Scientist: The target is a luciferase domain-containing protein from Halobacteria: MTTAIETTVAAWPGVAVDDHRFGGREFTLAGREFGHLHGSRQADIPFPKRVRDVVVAAGLTSKHHLYPDSGWVTKYLERGDDETAVDLLRLNYLYQVAALQRRETVDEAIVAIDVAAELDAMALPDGLRELFPLDSSTGSGSGAAAEG

The starting minibinder is: QYSEEEQEFFAYELTSIYKNMSQNREEGFDDGEYTEASLNKAIEIAKEYLSEEIFEEFLKAISQ

The two are predicted to dock like this:
């Protein structure tokens, strides 16, 4: 069954949605998972460990329920906390977009995303933005996109 | 202590974690954060949570 979270995330440029066993749904970008859902129960999201540390310390989510010393988090979805789950998925999506943009082999839809502007529009915990693979020379329409 | 259904769920989740870490490490998306110890820790957790039979299925799944 399609959830409101899945409907929102599936619309983001470049996102593929696949079955995740046990009734789950998995989100990938360029063949790399950035999160998955287990029904309406939880989202599991594979952050870089330094990003995971910030979002857990900010109280937005919990360490992964099986592997707490990884970069994965578990966001429990009780009482319809979909907005936070979408924001966490978007953070990891944008992290992967930024990492892909540095490789100059991404498609136009991904190249067009202004990650710096997207992050500035979000209410980020302190210290999170600086962990993204951006600097002022790479965060705004650089010529790297011209390589195709 | 965990039912077979719960253990199969955990096995699949730990397989997903292992493959994600391995892929990111191989492709350079981990910024050097994942090591062989990180991958081995997933195996150690699986051994703790899973019966011998389901653990062997997990080992087979991650070796592909």

Colleague: All structures and effects here come from computation rather than experiment.

Scientist: What does N20D do in the binder's first helix?

Colleague: Predicted binding is about the same. Asn20 rests against the target's Pro46 and Trp72. Aspartate gives up Pro46 and gains a hydrogen bond to Trp72, while hydrogen bonds elsewhere in the helix disappear, so the changes may cancel. Asn20 stays.

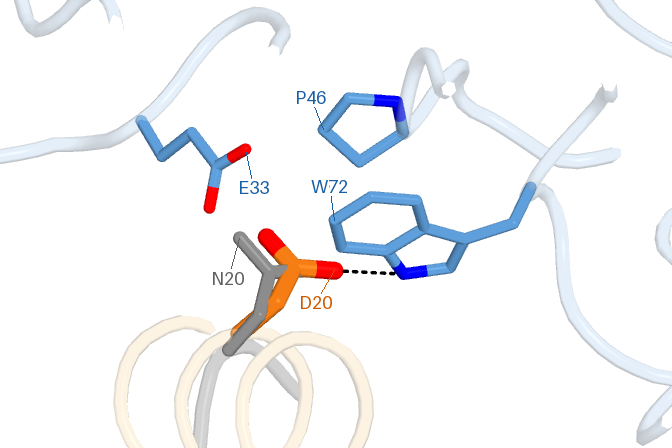
N20D beside the target's Pro46 and Trp72, with the old side chain gray, the new one orange and target residues blue. Dashes in these pictures mark polar contacts in a single prediction; only those that persist from model to model count as bonds in the text.

Scientist: And F10L, in the same helix?

Colleague: Predicted affinity falls sharply. Leucine still meets the target's Leu66, as Phe10 does, but the binder's Tyr12 and Glu13 lose hydrogen bonds. The larger ring may help seat the helix, and it stays.

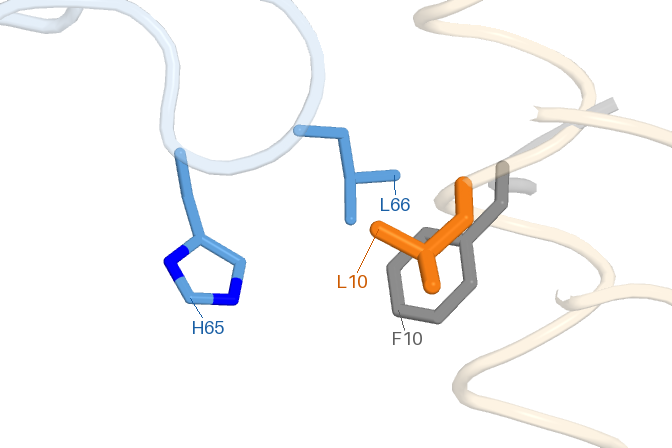
F10L with the target's His65 and Leu66.

Scientist: How does E27T fare, at the end of that helix?

Colleague: Predicted affinity hardly moves. Glu27 forms a salt bridge with the target's Arg32 and a backbone hydrogen bond to Arg103. Threonine replaces these with a hydrogen bond to Arg32, so the charge seems dispensable. Glu27 remains.

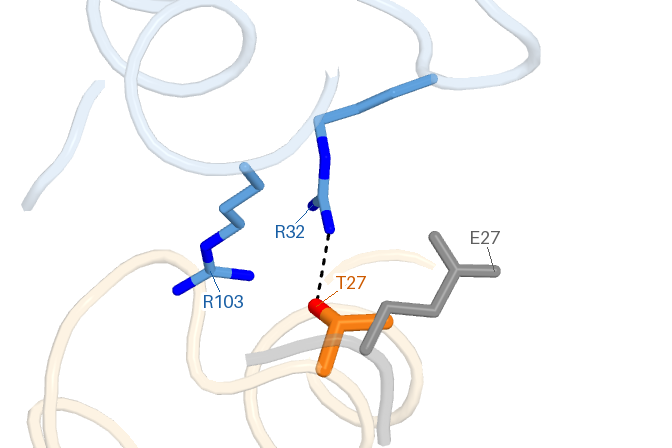
E27T with the target's Arg32 and Arg103.

Scientist: What about A42L, in the second helix?

Colleague: It leaves predicted binding essentially unchanged. Both alanine and leucine touch the target's Tyr67, and the extra bulk finds no new partner. Ala42 is retained.

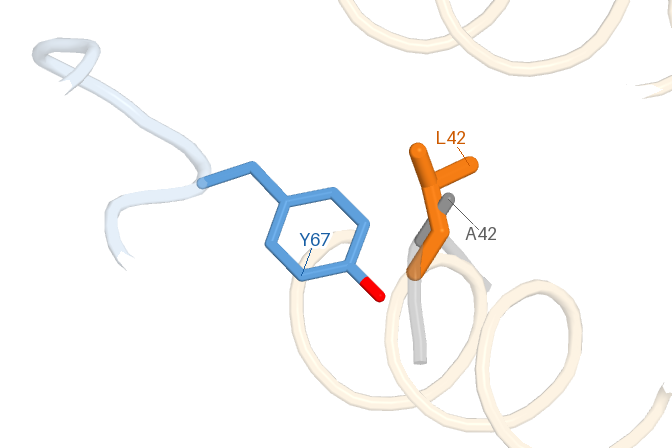
A42L beside the target's Tyr67.

Scientist: And S38G, a turn earlier?

Colleague: Predicted affinity holds steady. The hydrogen bond to the target's Tyr67 comes from the binder's backbone, so glycine can make it too. The starting design is still the running best.

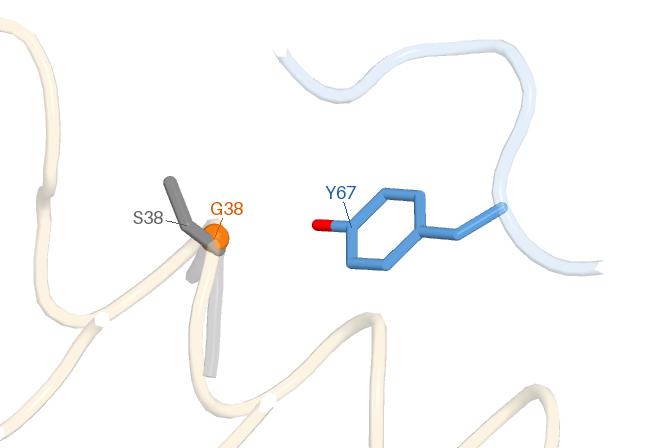
S38G with the target's Tyr67.

Scientist: Back in the first helix, what comes of F9Y?

Colleague: Predicted binding is stronger. Phe9 lies against the target's Phe22 and His38. Tyrosine keeps those contacts, reaches His65, and hydrogen-bonds to Gln42 and His65. Its hydroxyl appears to suit the polar groups beyond the ring. This becomes the running best.

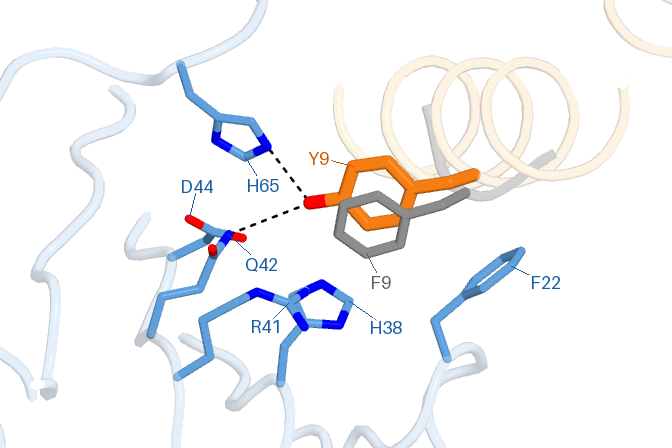
F9Y among the target's Phe22, His38, Gln42 and His65.

Scientist: What does E33D do, in the loop between the helices?

Colleague: Predicted affinity rises. Glu33 touches the target's Pro48 and Lys49, hydrogen-bonds to the Lys49 backbone and forms a salt bridge with Arg50. The shorter aspartate gives up Pro48 and Arg50 but keeps its hold on Lys49, adding a hydrogen bond from its own backbone. The binder's Asp31 and Tyr34 also settle against the target's Tyr95 and Ser70, respectively. A closer loop fit may outweigh the salt bridge. The running best now carries F9Y+E33D.

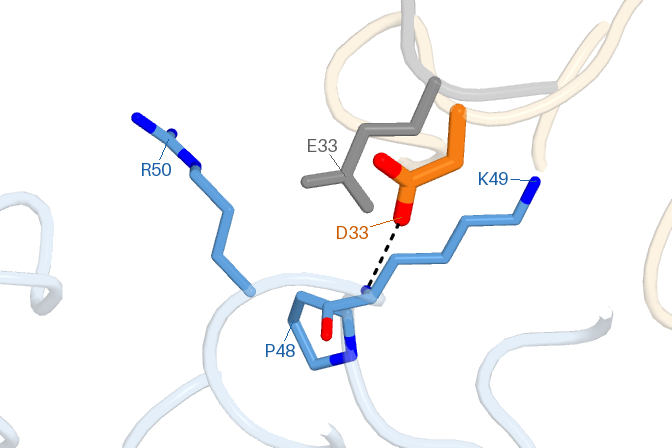
E33D with the target's Pro48, Lys49 and Arg50.

Scientist: How about Y12M, in the first helix?

Colleague: Predicted affinity decreases. Tyr12 covers the target's His20, Arg21 and Phe22 and hydrogen-bonds to the Arg21 backbone. Methionine loses that bond and reaches His38, while the binder's Tyr9 lets go of the target's His65. Disturbing that neighbor may be the cost, and Tyr12 stays.

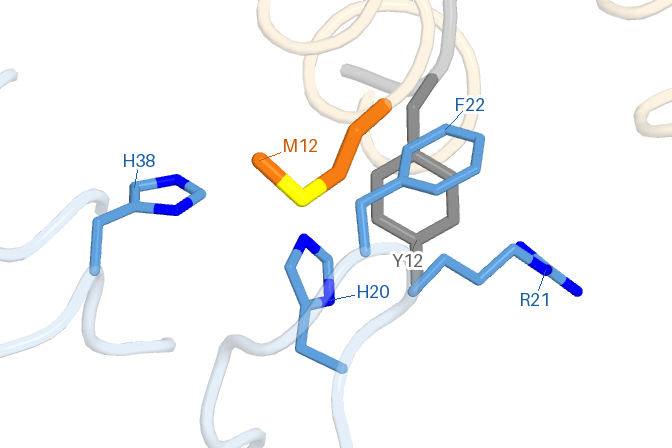
Y12M with the target's His20, Arg21, Phe22 and His38.

Scientist: What happens with G28W, where the loop begins?

Colleague: Predicted binding is much weaker. Gly28 makes a backbone hydrogen bond to the target's Arg103. Tryptophan instead contacts Ala30, Arg32, Gln96, Ala99 and Leu100, but the binder's Glu27 loses its links to both arginines. The bulk probably distorts the turn, so glycine is kept.

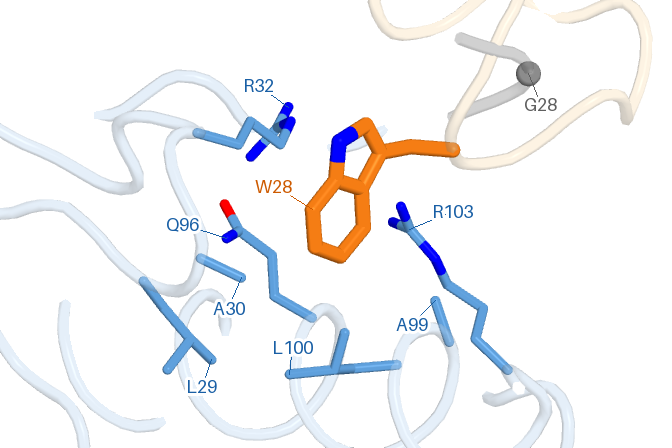
G28W near the target's Arg32, Gln96, Ala99, Leu100 and Arg103.

Scientist: And the substitution F10S?

Colleague: It brings a steep fall in predicted affinity. Serine loses Phe10's contact with the target's Leu66, and a new backbone hydrogen bond to Tyr67 does not compensate. Together with F10L, this suggests a need for a large nonpolar ring. Phe10 remains.

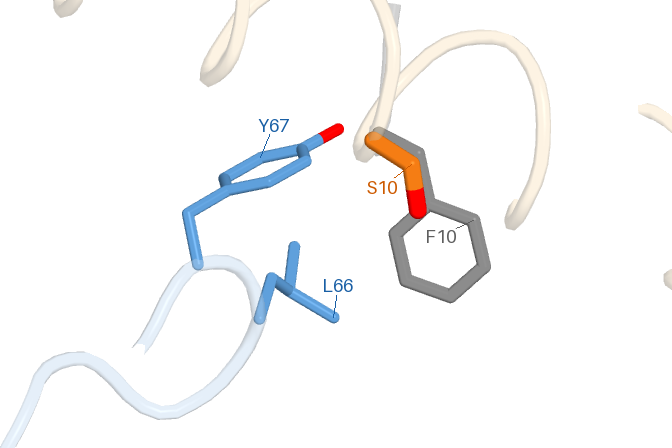
F10S with the target's Leu66 and Tyr67.

Scientist: What does the round with E8I show, early in the first helix?

Colleague: Predicted binding weakens. In the running best, Glu8 touches the target's Phe22, and so does isoleucine, so the contacts don't explain the decline. Glutamate may suit the nearby Arg21 better, or favor the helix more than a beta-branched residue does. It stays.

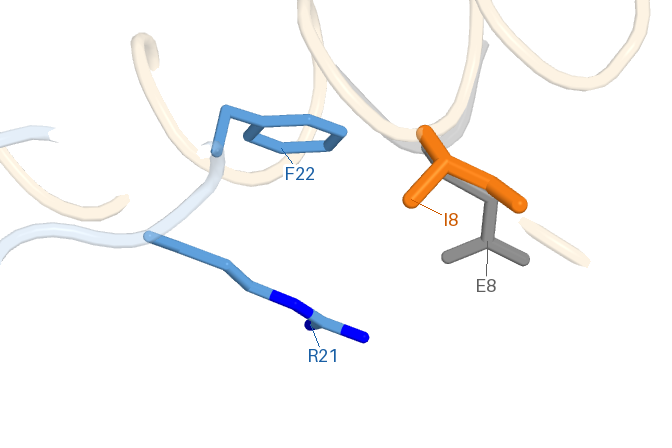
E8I beside the target's Arg21 and Phe22.

Scientist: What about F29L, in the loop?

Colleague: Predicted affinity falls. Phe29 spans the target's Arg32, Ala99, Leu100 and Arg103. Leucine reaches only Arg32, and the binder's Glu27 loses its bond to Arg103. The broad ring seems necessary to bridge this patch, and is retained.

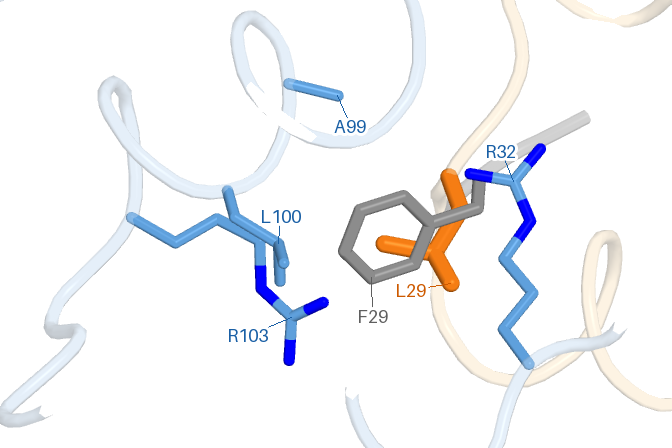
F29L with the target's Arg32, Ala99, Leu100 and Arg103.

Scientist: How does Y12S turn out?

Colleague: There is no real change in predicted binding. Serine still touches the target's Arg21 and Phe22, though it loses His20 and the hydrogen bond. So that bond alone is unlikely to explain the methionine result. Unlike methionine, serine leaves the binder's Tyr9 contacts intact. The running best keeps Tyr12.

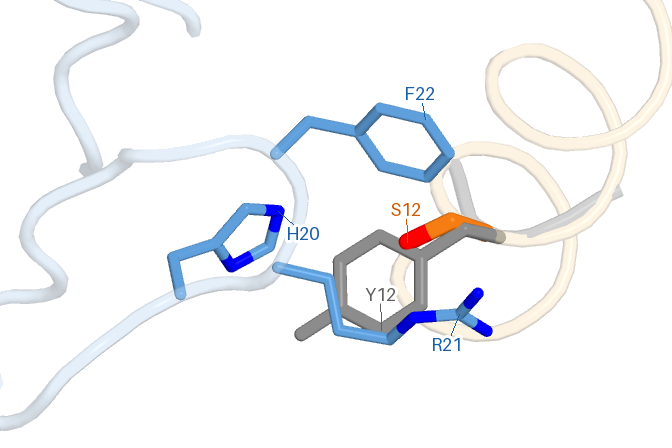
Y12S with the target's His20, Arg21 and Phe22.

Scientist: And Y49L, in the second helix?

Colleague: Predicted affinity stays level. Tyr49 leans on the target's Leu66, whereas leucine only grazes it, which suggests this contact contributes little. The substitution is not carried forward.

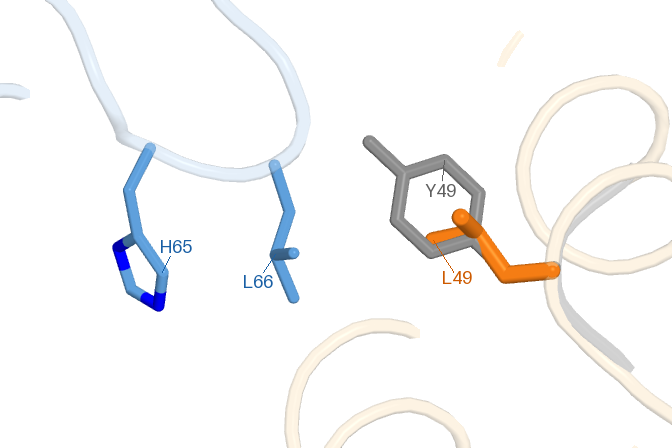
Y49L near the target's His65 and Leu66.

Scientist: What if Y9F restores the original residue?

Colleague: Predicted binding is weaker. The ring keeps the target's Phe22 and His38 and touches Arg41, but the hydrogen bonds to Gln42 and His65 vanish. This supports a role for the hydroxyl with the binder's Asp33 present too. Tyr9 stays.

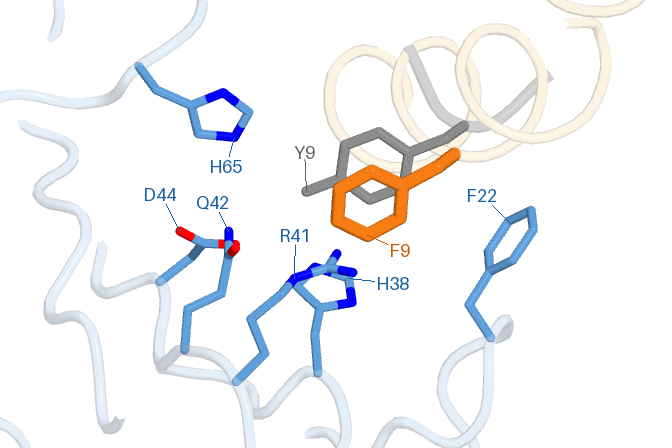
Y9F among the target's Phe22, His38, Arg41, Gln42 and His65.

Scientist: What is the effect of I45V, in the second helix?

Colleague: Predicted affinity decreases. Ile45 sits against the target's Tyr67, while valine, a carbon smaller, only skims Leu66 and Tyr67. Isoleucine's reach apparently matters, and it is kept.

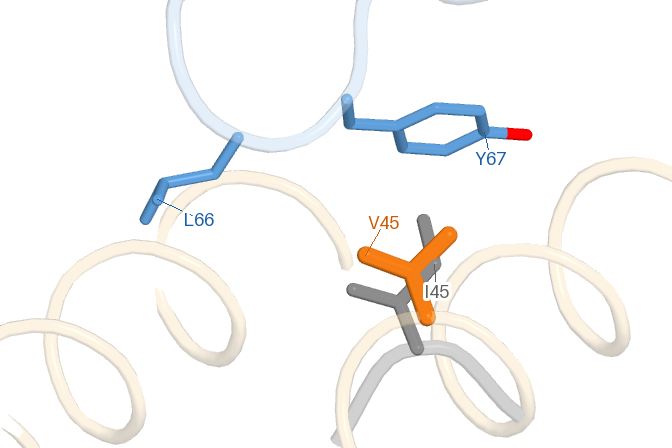
I45V with the target's Leu66 and Tyr67.

Scientist: How does G28Y do?

Colleague: Predicted binding is far weaker. Tyrosine meets the target's Arg32, Pro48 and Tyr95, but the binder's Glu27 and position 28 lose their backbone bonds to Arg103. Even the binder's distant Tyr9 loses its bond to the target's Gln42. As with tryptophan, a large ring seems to shift the fit, so Gly28 remains.

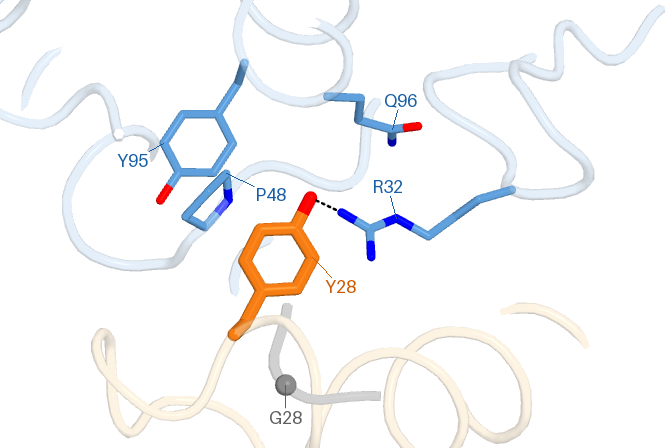
G28Y with the target's Arg32, Pro48 and Tyr95, the old binder overlaid on the new pose.

Scientist: And Y9H?

Colleague: Predicted affinity falls. Histidine keeps only the target's Phe22, losing His38, Gln42 and His65. Although it can form hydrogen bonds, it is probably too short to reach tyrosine's partners. Tyr9 is retained.

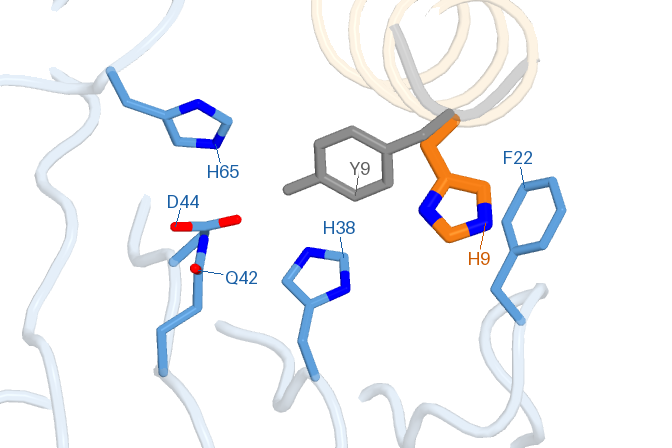
Y9H with the target's Phe22, His38, Gln42 and His65.

Scientist: Which design is best overall?

Colleague: The one with F9Y+E33D. Its predicted binding is much stronger than the starting design's, and its interface is modelled with confidence. Its sequence is: QYSEEEQEYFAYELTSIYKNMSQNREEGFDDGDYTEASLNKAIEIAKEYLSEEIFEEFLKAISQ

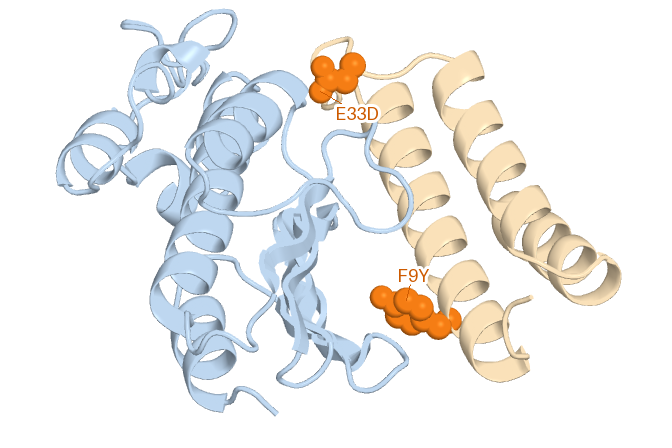
The final complex, with the target pale blue, the binder pale orange and the side chains changed by F9Y+E33D as orange spheres.

Scientist: So what does this target want from a binder?

Colleague: In the binder's first helix, the predictions favor tyrosine at position 9, its ring against the target's Phe22 and His38 and its hydroxyl within reach of Gln42 and His65. They favor phenylalanine at 10, against the target's Leu66, and glutamate over isoleucine at 8. The binder's Glu13 bonds to target histidines and its Ile17 touches His64, Tyr67 and Trp72, though neither is varied here.

In the loop, they favor glycine at 28 and phenylalanine at 29, by the target's Arg103, and a short aspartate at 33, against the target's Lys49. In the second helix, isoleucine at 45 supplies the reach to the target's Tyr67.

Binder positions 20, 27, 38, 42 and 49 tolerate the substitutions tried, and 12 accepts serine but not methionine. Above all, the predictions argue against bulky rings at 28 and smaller side chains at 10, and also against shrinking 9, 29 or 45. Added contacts are no guarantee of higher predicted affinity when they displace existing ones.